Designing a minibinder against glycine cleavage system H protein

A glutamate stood out at our site on the glycine cleavage system H protein of Schistosomatidae. It sat on a strand, a negative charge beside a tyrosine and several valines, facing helices 3 and 4 of an 87-residue minibinder.

The target sequence: MYVLLGRPTSLISKTILLSRTFSTSCKLTSNVYYTQKHEWIKVNGDVGTVGISKYAEQNLGDIVYVELPAVGDKVNVNDQCAVVESVKAVSEVYSPVSGTIIEVNSDVEKSTKIINQSPSDEGWLFKLRLSDLSQVKNLLSEENYDKFLTSES

The starting binder: ENLIKELLRLLNEGNPDEVFRLLREYIRENPLTRETKRVLREIYRVIVEQMKKNPELQKYIEELIDIFREFIYRFRKAKRKRKKKKR

A model of the two together, with the target as the first chain:
């Protein structure tokens, strides 16, 4: 039985992976985009994963409350769809793109510390299916977000 | 005012458990309002600054955060109910 869960070392899998890897390695961070309100989105196909940036996490400090959208919610770009509150401040989270919520991070609801420990990875807030992939062009690349943060300081 | 001084004294005497007991009591006995939240944020700011100065107390910062989390959860639930009520 050679066909497993898409982890075979078969030539087909390697060929597909190689073409994608070369494109990604040139930029290294090309799947991640940011907003000026310090949200990030990682885009894979028509699915985007959204969280708050490390800069936002550092400014908030210890997070104690999160309010996530409901699966099935339809959101437009810049709609408020989540809330993150820390001991110091409240941050509303706005959707970087239009789409439909398909998943929320239940681990974050159980323990908001995950956002502090891993804001760019395990601390994601929600996933959505993008309704308009072209909206990603309006977002900041990681490089331009870094420049934006520098001009703000 | 008097509460913050008492909490700081207890903290400096090495009695953080009593500090936490008094904070939980304060939260139980006061209304879920913006004023109570403001007072708790000020208490948190002052107490955390003192705990950071003493390495032995830093391990208690997580419990202080948990106390604040309990209040904020209740505050947020109450606020959503008021907004769902009519204008």

Every structure and binding outcome here was predicted in silico, and none was measured.

That glutamate, target E85, began with salt bridges to binder K37, R41 and R76. Nearby, binder Y44, F68, I72 and Y73 covered a patch formed by target V64, Y65 and V87. Each variant mutated the parent sequence, meaning the best binder so far, and was compared with it.

1. R41->N with R76->L ranked far worse, and the binder could not be placed reliably. Both arginines had paired with target E85, and R41 had also hydrogen-bonded to the backbone of target S86, V87 and K88. The shorter, neutral replacements probably lacked the reach and charge for those jobs.

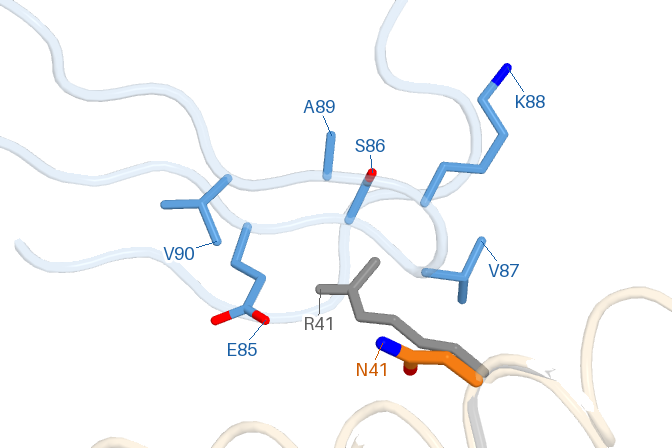
R41->N is laid onto the parent's pose near target E85 to V90, with the old side chain gray, the new one orange and target residues blue. Only one of the repeated predictions is pictured each time, with dashes for its possible hydrogen bonds; the text counts only contacts that most of the models share.

2. With Y44->L and R69->L, predicted affinity fell sharply, and no convincing complex emerged. Y44 had rested on target V87, while R69 had hydrogen-bonded to target T112 and the V64 backbone. Leucine's side chain offers no hydrogen bonds, which may explain part of the loss.

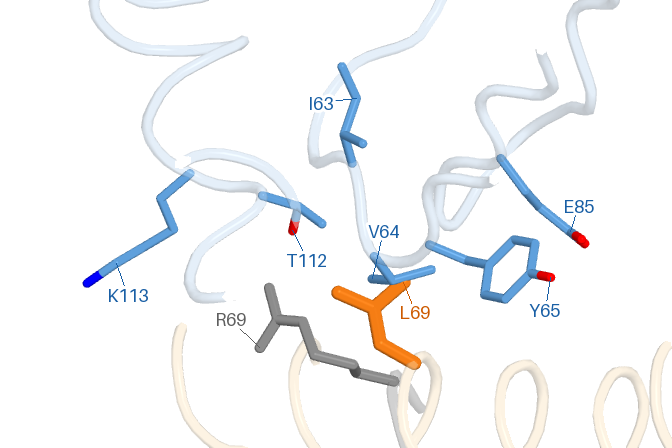
R69->L is overlaid on the parent's pose beside target V64, T112 and K113.

3. R45->S, Y73->F and R76->H ranked better and were carried forward. On helix 3, S45 met target K88, where the arginine had lacked a steady partner. On helix 4, F73 and H76 stayed against target Y65, and H76 replaced the salt bridge to target E85 with a hydrogen bond. Binder R41 gained packing on that glutamate, while binder R80 lost its bridge to target E67. A closer fit may have outweighed the lost charge pairs.

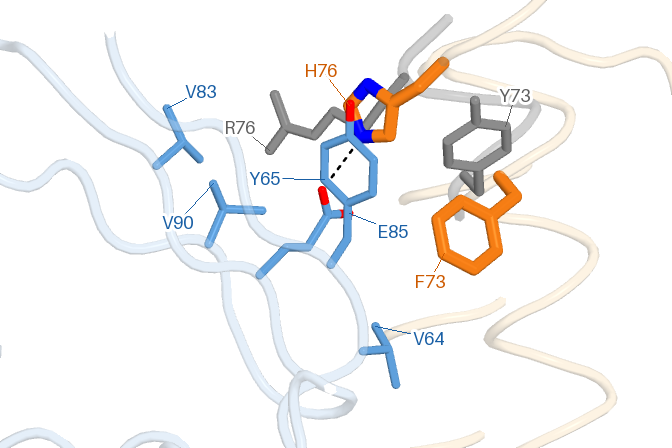
R76->H and Y73->F are shown with target Y65 and E85.

4. I72->M with H76->R made a poorer predicted binder. Both positions still touched target Y65, but neither retained its contact with target E85, and binder I65 slipped off target V87. The longer, more flexible side chains perhaps fitted this surface less neatly.

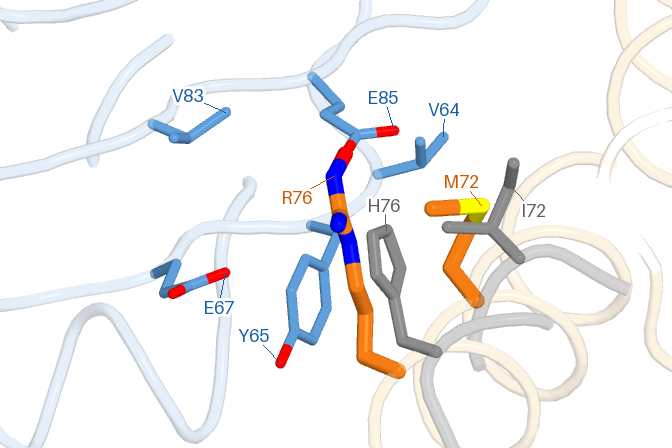
H76->R and I72->M appear beside target V64, Y65 and E85.

5. K52->Y, E62->D and L64->A outperformed the parent sequence in silico, and all three were kept. On helix 3, Y52 exchanged a salt bridge with target D62 for a hydrogen bond plus packing, a plausible source of the gain. The binder's own new D62 only grazed target K113, giving up a salt bridge, and binder position 64 had no steady contact before or after.

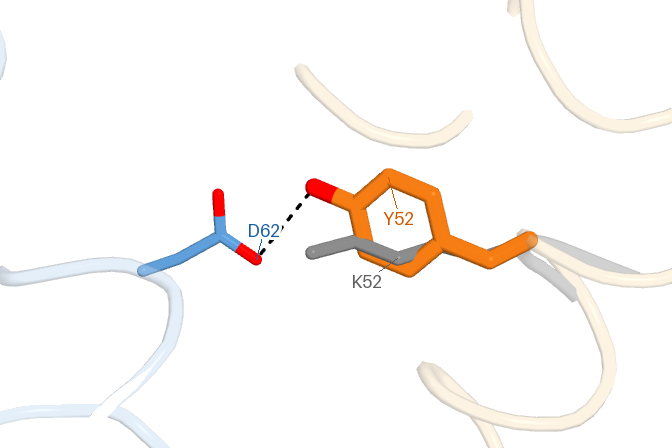
K52->Y is shown with target D62.

6. Y52->F, I65->E and K83->R were expected to hurt badly, and left the binding geometry uncertain. F52 lacked the hydroxyl for bonding to target D62, and E65 put an acid where isoleucine had lain against target D62 and V87, probably inviting repulsion. Binder K83 had made no lasting contact.

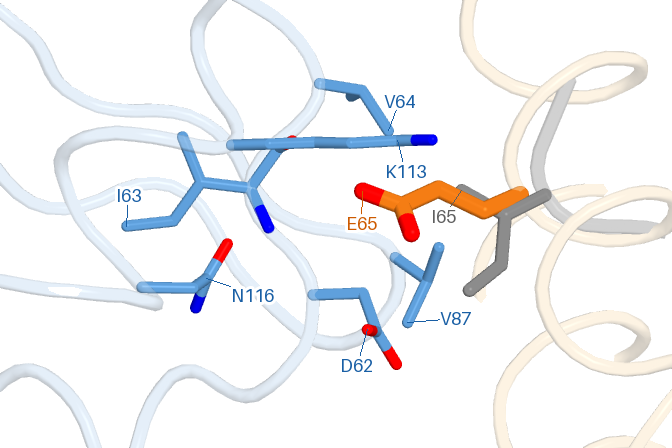
I65->E is superimposed on the parent's pose near target D62, V64 and V87.

7. Predicted affinity dropped steeply with Y52->F, D62->G and H76->E. F52 lost hold of target D62, and G62 gave up a faint touch on target K113. E76 still leaned on target Y65 but brought a negative charge close to target E85, likely an unfavorable pairing. Binder Y44 also left target V87, although binder R69 gained a hydrogen bond to target T112.

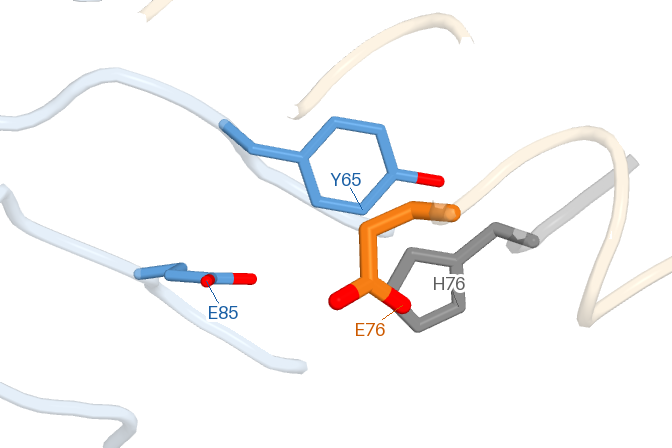
H76->E appears with target Y65 and E85.

8. V48->I, I65->V and H76->V ranked much worse. The first two preserved their contacts, but V76 lost the hydrogen bond to target E85 and scarcely reached target Y65. That suggested the missing histidine mattered, although it was not changed alone.

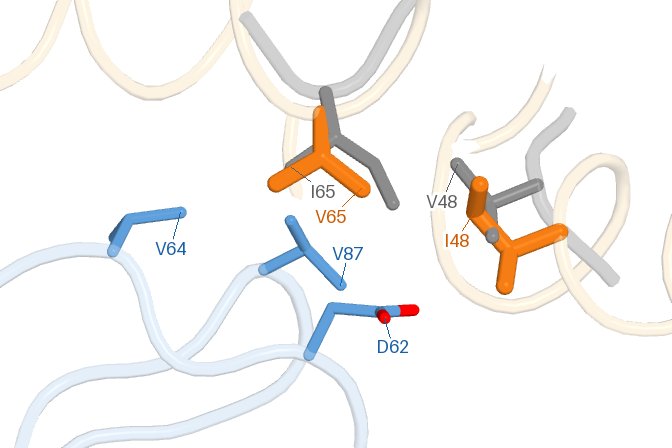
I65->V and V48->I are drawn with target D62, V64 and V87.

9. K37->R, Y52->K and H76->I underperformed badly in silico, with no dependable placement of the binder. R37 conserved its charge, so the likelier costs were losing the tyrosine ring against target D62 and the histidine's hydrogen bond to target E85.

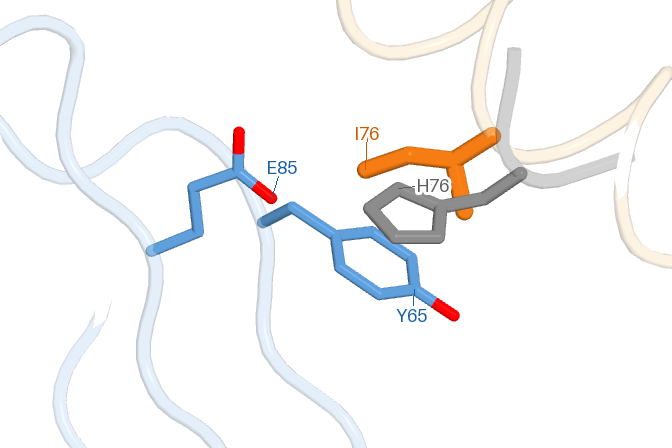
H76->I is shown beside target Y65 and E85.

10. K37->R, F68->L and I72->R gave a far poorer predicted binder. L68 still covered target V64 and V87, and R72 gained a salt bridge to target E85. However, R37 lost its own bridge to that glutamate, and binder R41 lost its hydrogen bond to target S86 and some packing. A long cation at position 72 may have displaced the glutamate's existing partners.

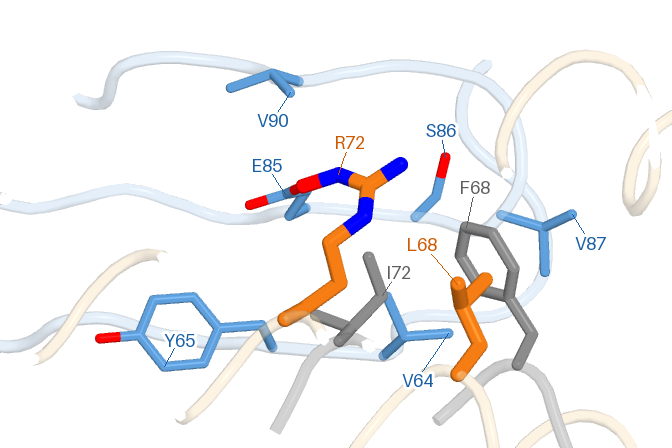
I72->R and F68->L appear with target V64, Y65, E85 and V87.

11. Y52->K with I72->H ranked far worse. K52 restored the salt bridge to target D62, but H72 touched only target V64, leaving Y65 and E85. Binder R41 again lost its bond to target S86, and new contacts from binder Y44 and R69 evidently did not compensate. A polar ring seemed ill suited to position 72.

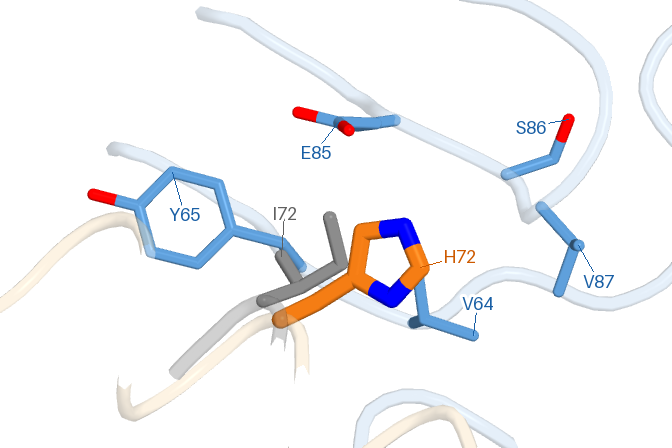
I72->H is drawn near target V64, Y65 and E85.

12. With K37->L, R41->Y and Y44->W, predicted affinity plunged, and no trustworthy arrangement was found. Helix 3 had surrendered both positive partners for target E85, the likeliest cause, while taking on a bulkier ring at the position facing target V87.

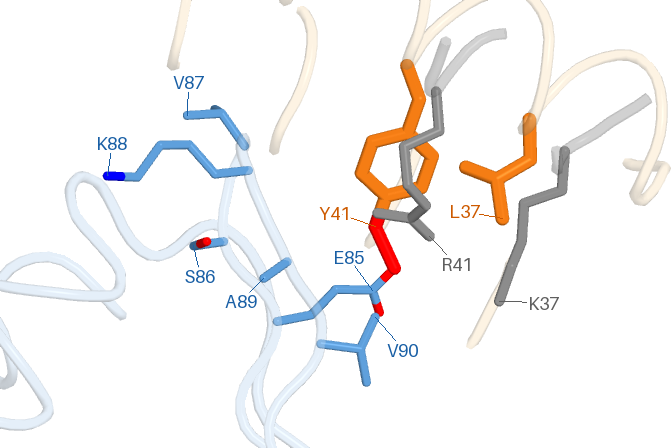
R41->Y and K37->L are shown along target E85 to V90.

13. Predicted affinity rose with E13->Q and I72->V, which both entered the parent sequence. Position 13, on helix 1, had no steady target contact in either form. V72 stayed on target V64 and Y65, while both it and binder R41 ceased packing against target E85. Valine may have eased crowding, but the contacts alone did not explain the gain.

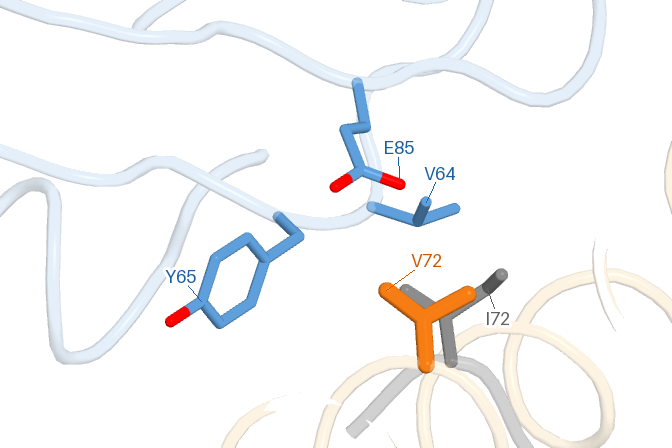
I72->V appears beside target V64, Y65 and E85.

14. R41->Y, I65->N and F68->E were expected to hurt severely, and the complex could not be modelled with confidence. Besides removing the arginine's salt bridge, they put polar groups where hydrophobic side chains had covered target V64 and V87. Burying an amide and an acid there would probably be costly.

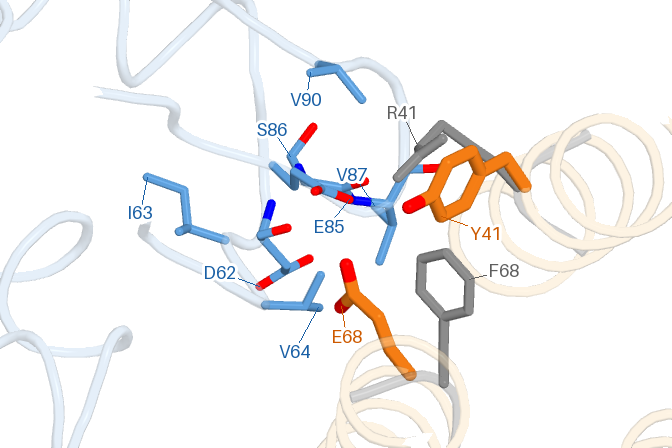
R41->Y and F68->E are laid onto the parent's pose near target V64, E85 and V87.

15. Y44->R, H76->F and R80->Q ranked much worse, with no clear binding mode. R80 had only brushed target Y65, so suspicion fell on the other two. R44 put a charge where a ring had met target V87, and F76 could not supply histidine's hydrogen bond to target E85.

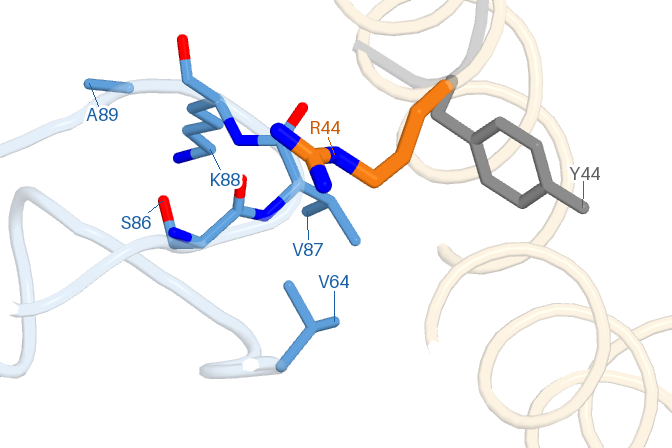
Y44->R is overlaid on the parent's pose beside target V87 and K88.

16. Y44->Q with V72->L produced a much poorer predicted binder whose position on the target remained unresolved. Glutamine removed the aromatic cover from target V87, and leucine may have been the wrong shape for the space against target V64 and Y65.

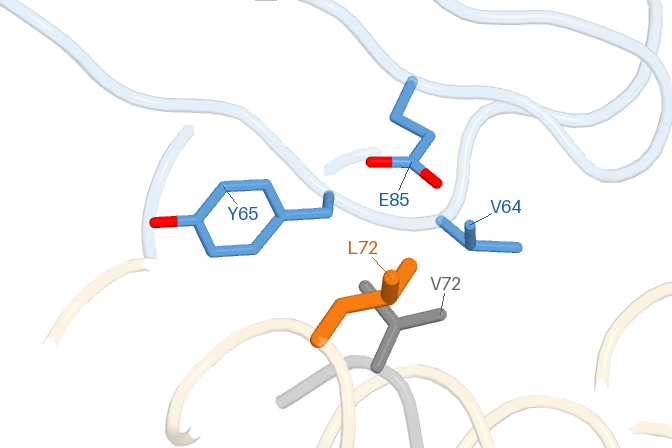
V72->L is shown with target V64, Y65 and E85.

17. Y52->T, D62->N and I65->F underperformed heavily in silico. T52 lost the hydrogen bond to target D62, and N62 had no steady partner. F65 spread across target D62, I63, V64 and K113 but left V87, while binder R69 lost its bond to the backbone of target I63. The larger ring perhaps gained its contacts at its neighbors' expense.

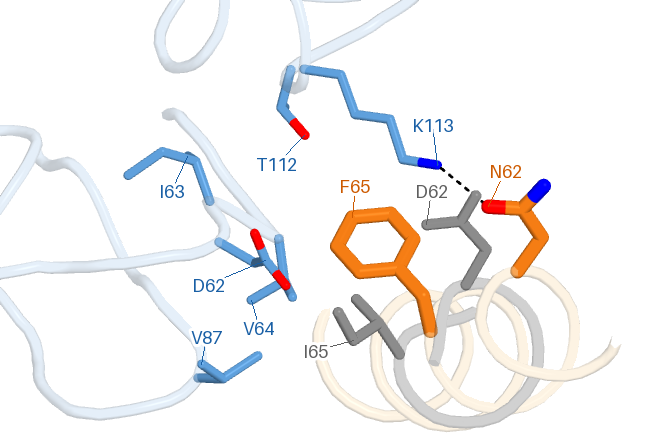
I65->F and D62->N appear with target D62, I63, V64 and K113.

18. R41->G, Y44->F and F68->L ranked worse. G41 lost the arginine's salt bridge and backbone hydrogen bond, and both it and F44 only skimmed target V87. L68 stayed on target V64 and V87, though binder I65 left the latter. The contacts did not explain why this setback was milder than the others involving R41.

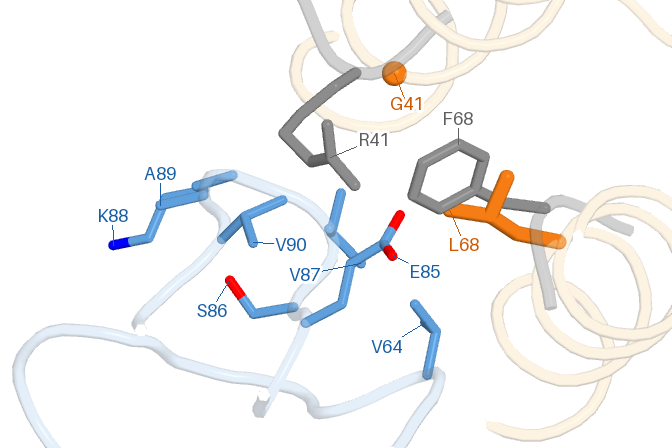
R41->G and F68->L are drawn with target V64, E85, S86 and V87.

The best design was variant 13, which ranked far better than the start and had a confidently predicted interface. It carried E13->Q, R45->S, K52->Y, E62->D, L64->A, I72->V, Y73->F and R76->H.

The final sequence: ENLIKELLRLLNQGNPDEVFRLLREYIRENPLTRETKRVLREIYSVIVEQMYKNPELQKYIDEAIDIFREFVFRFHKAKRKRKKKKR

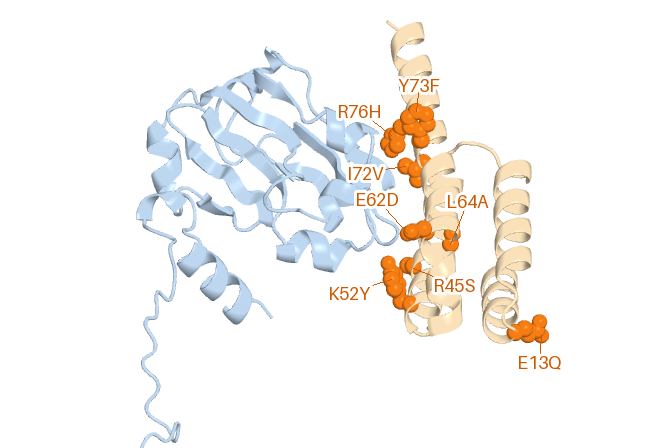
The whole final complex is shown with the target pale blue, the binder pale orange and side chains that differ from the start as orange spheres.

So what did this target want? Mutations always came in groups, so each preference was an inference. Around target E85, the predictions favored cations and hydrogen-bond donors: binder K37, binder R41, which also reached the backbone of target S86, and binder H76, whose ring also lay on target Y65.

Over target V64, Y65 and V87, they favored hydrophobic cover from the binder, with aromatic rings at 44 and 68, isoleucine at 65 and a compact, beta-branched valine at 72. Alongside that patch, they favored binder Y52 hydrogen-bonding to target D62, and binder R69 reaching the backbone of target I63 despite the like charge of target K113 nearby.

The predictions went against variants that put acids next to target D62 or E85, stripped the glutamate of its partners, or placed polar side chains on the valine patch. They also disfavored variants with extra bulk at binder positions 65 or 72, even when that bulk made new contacts.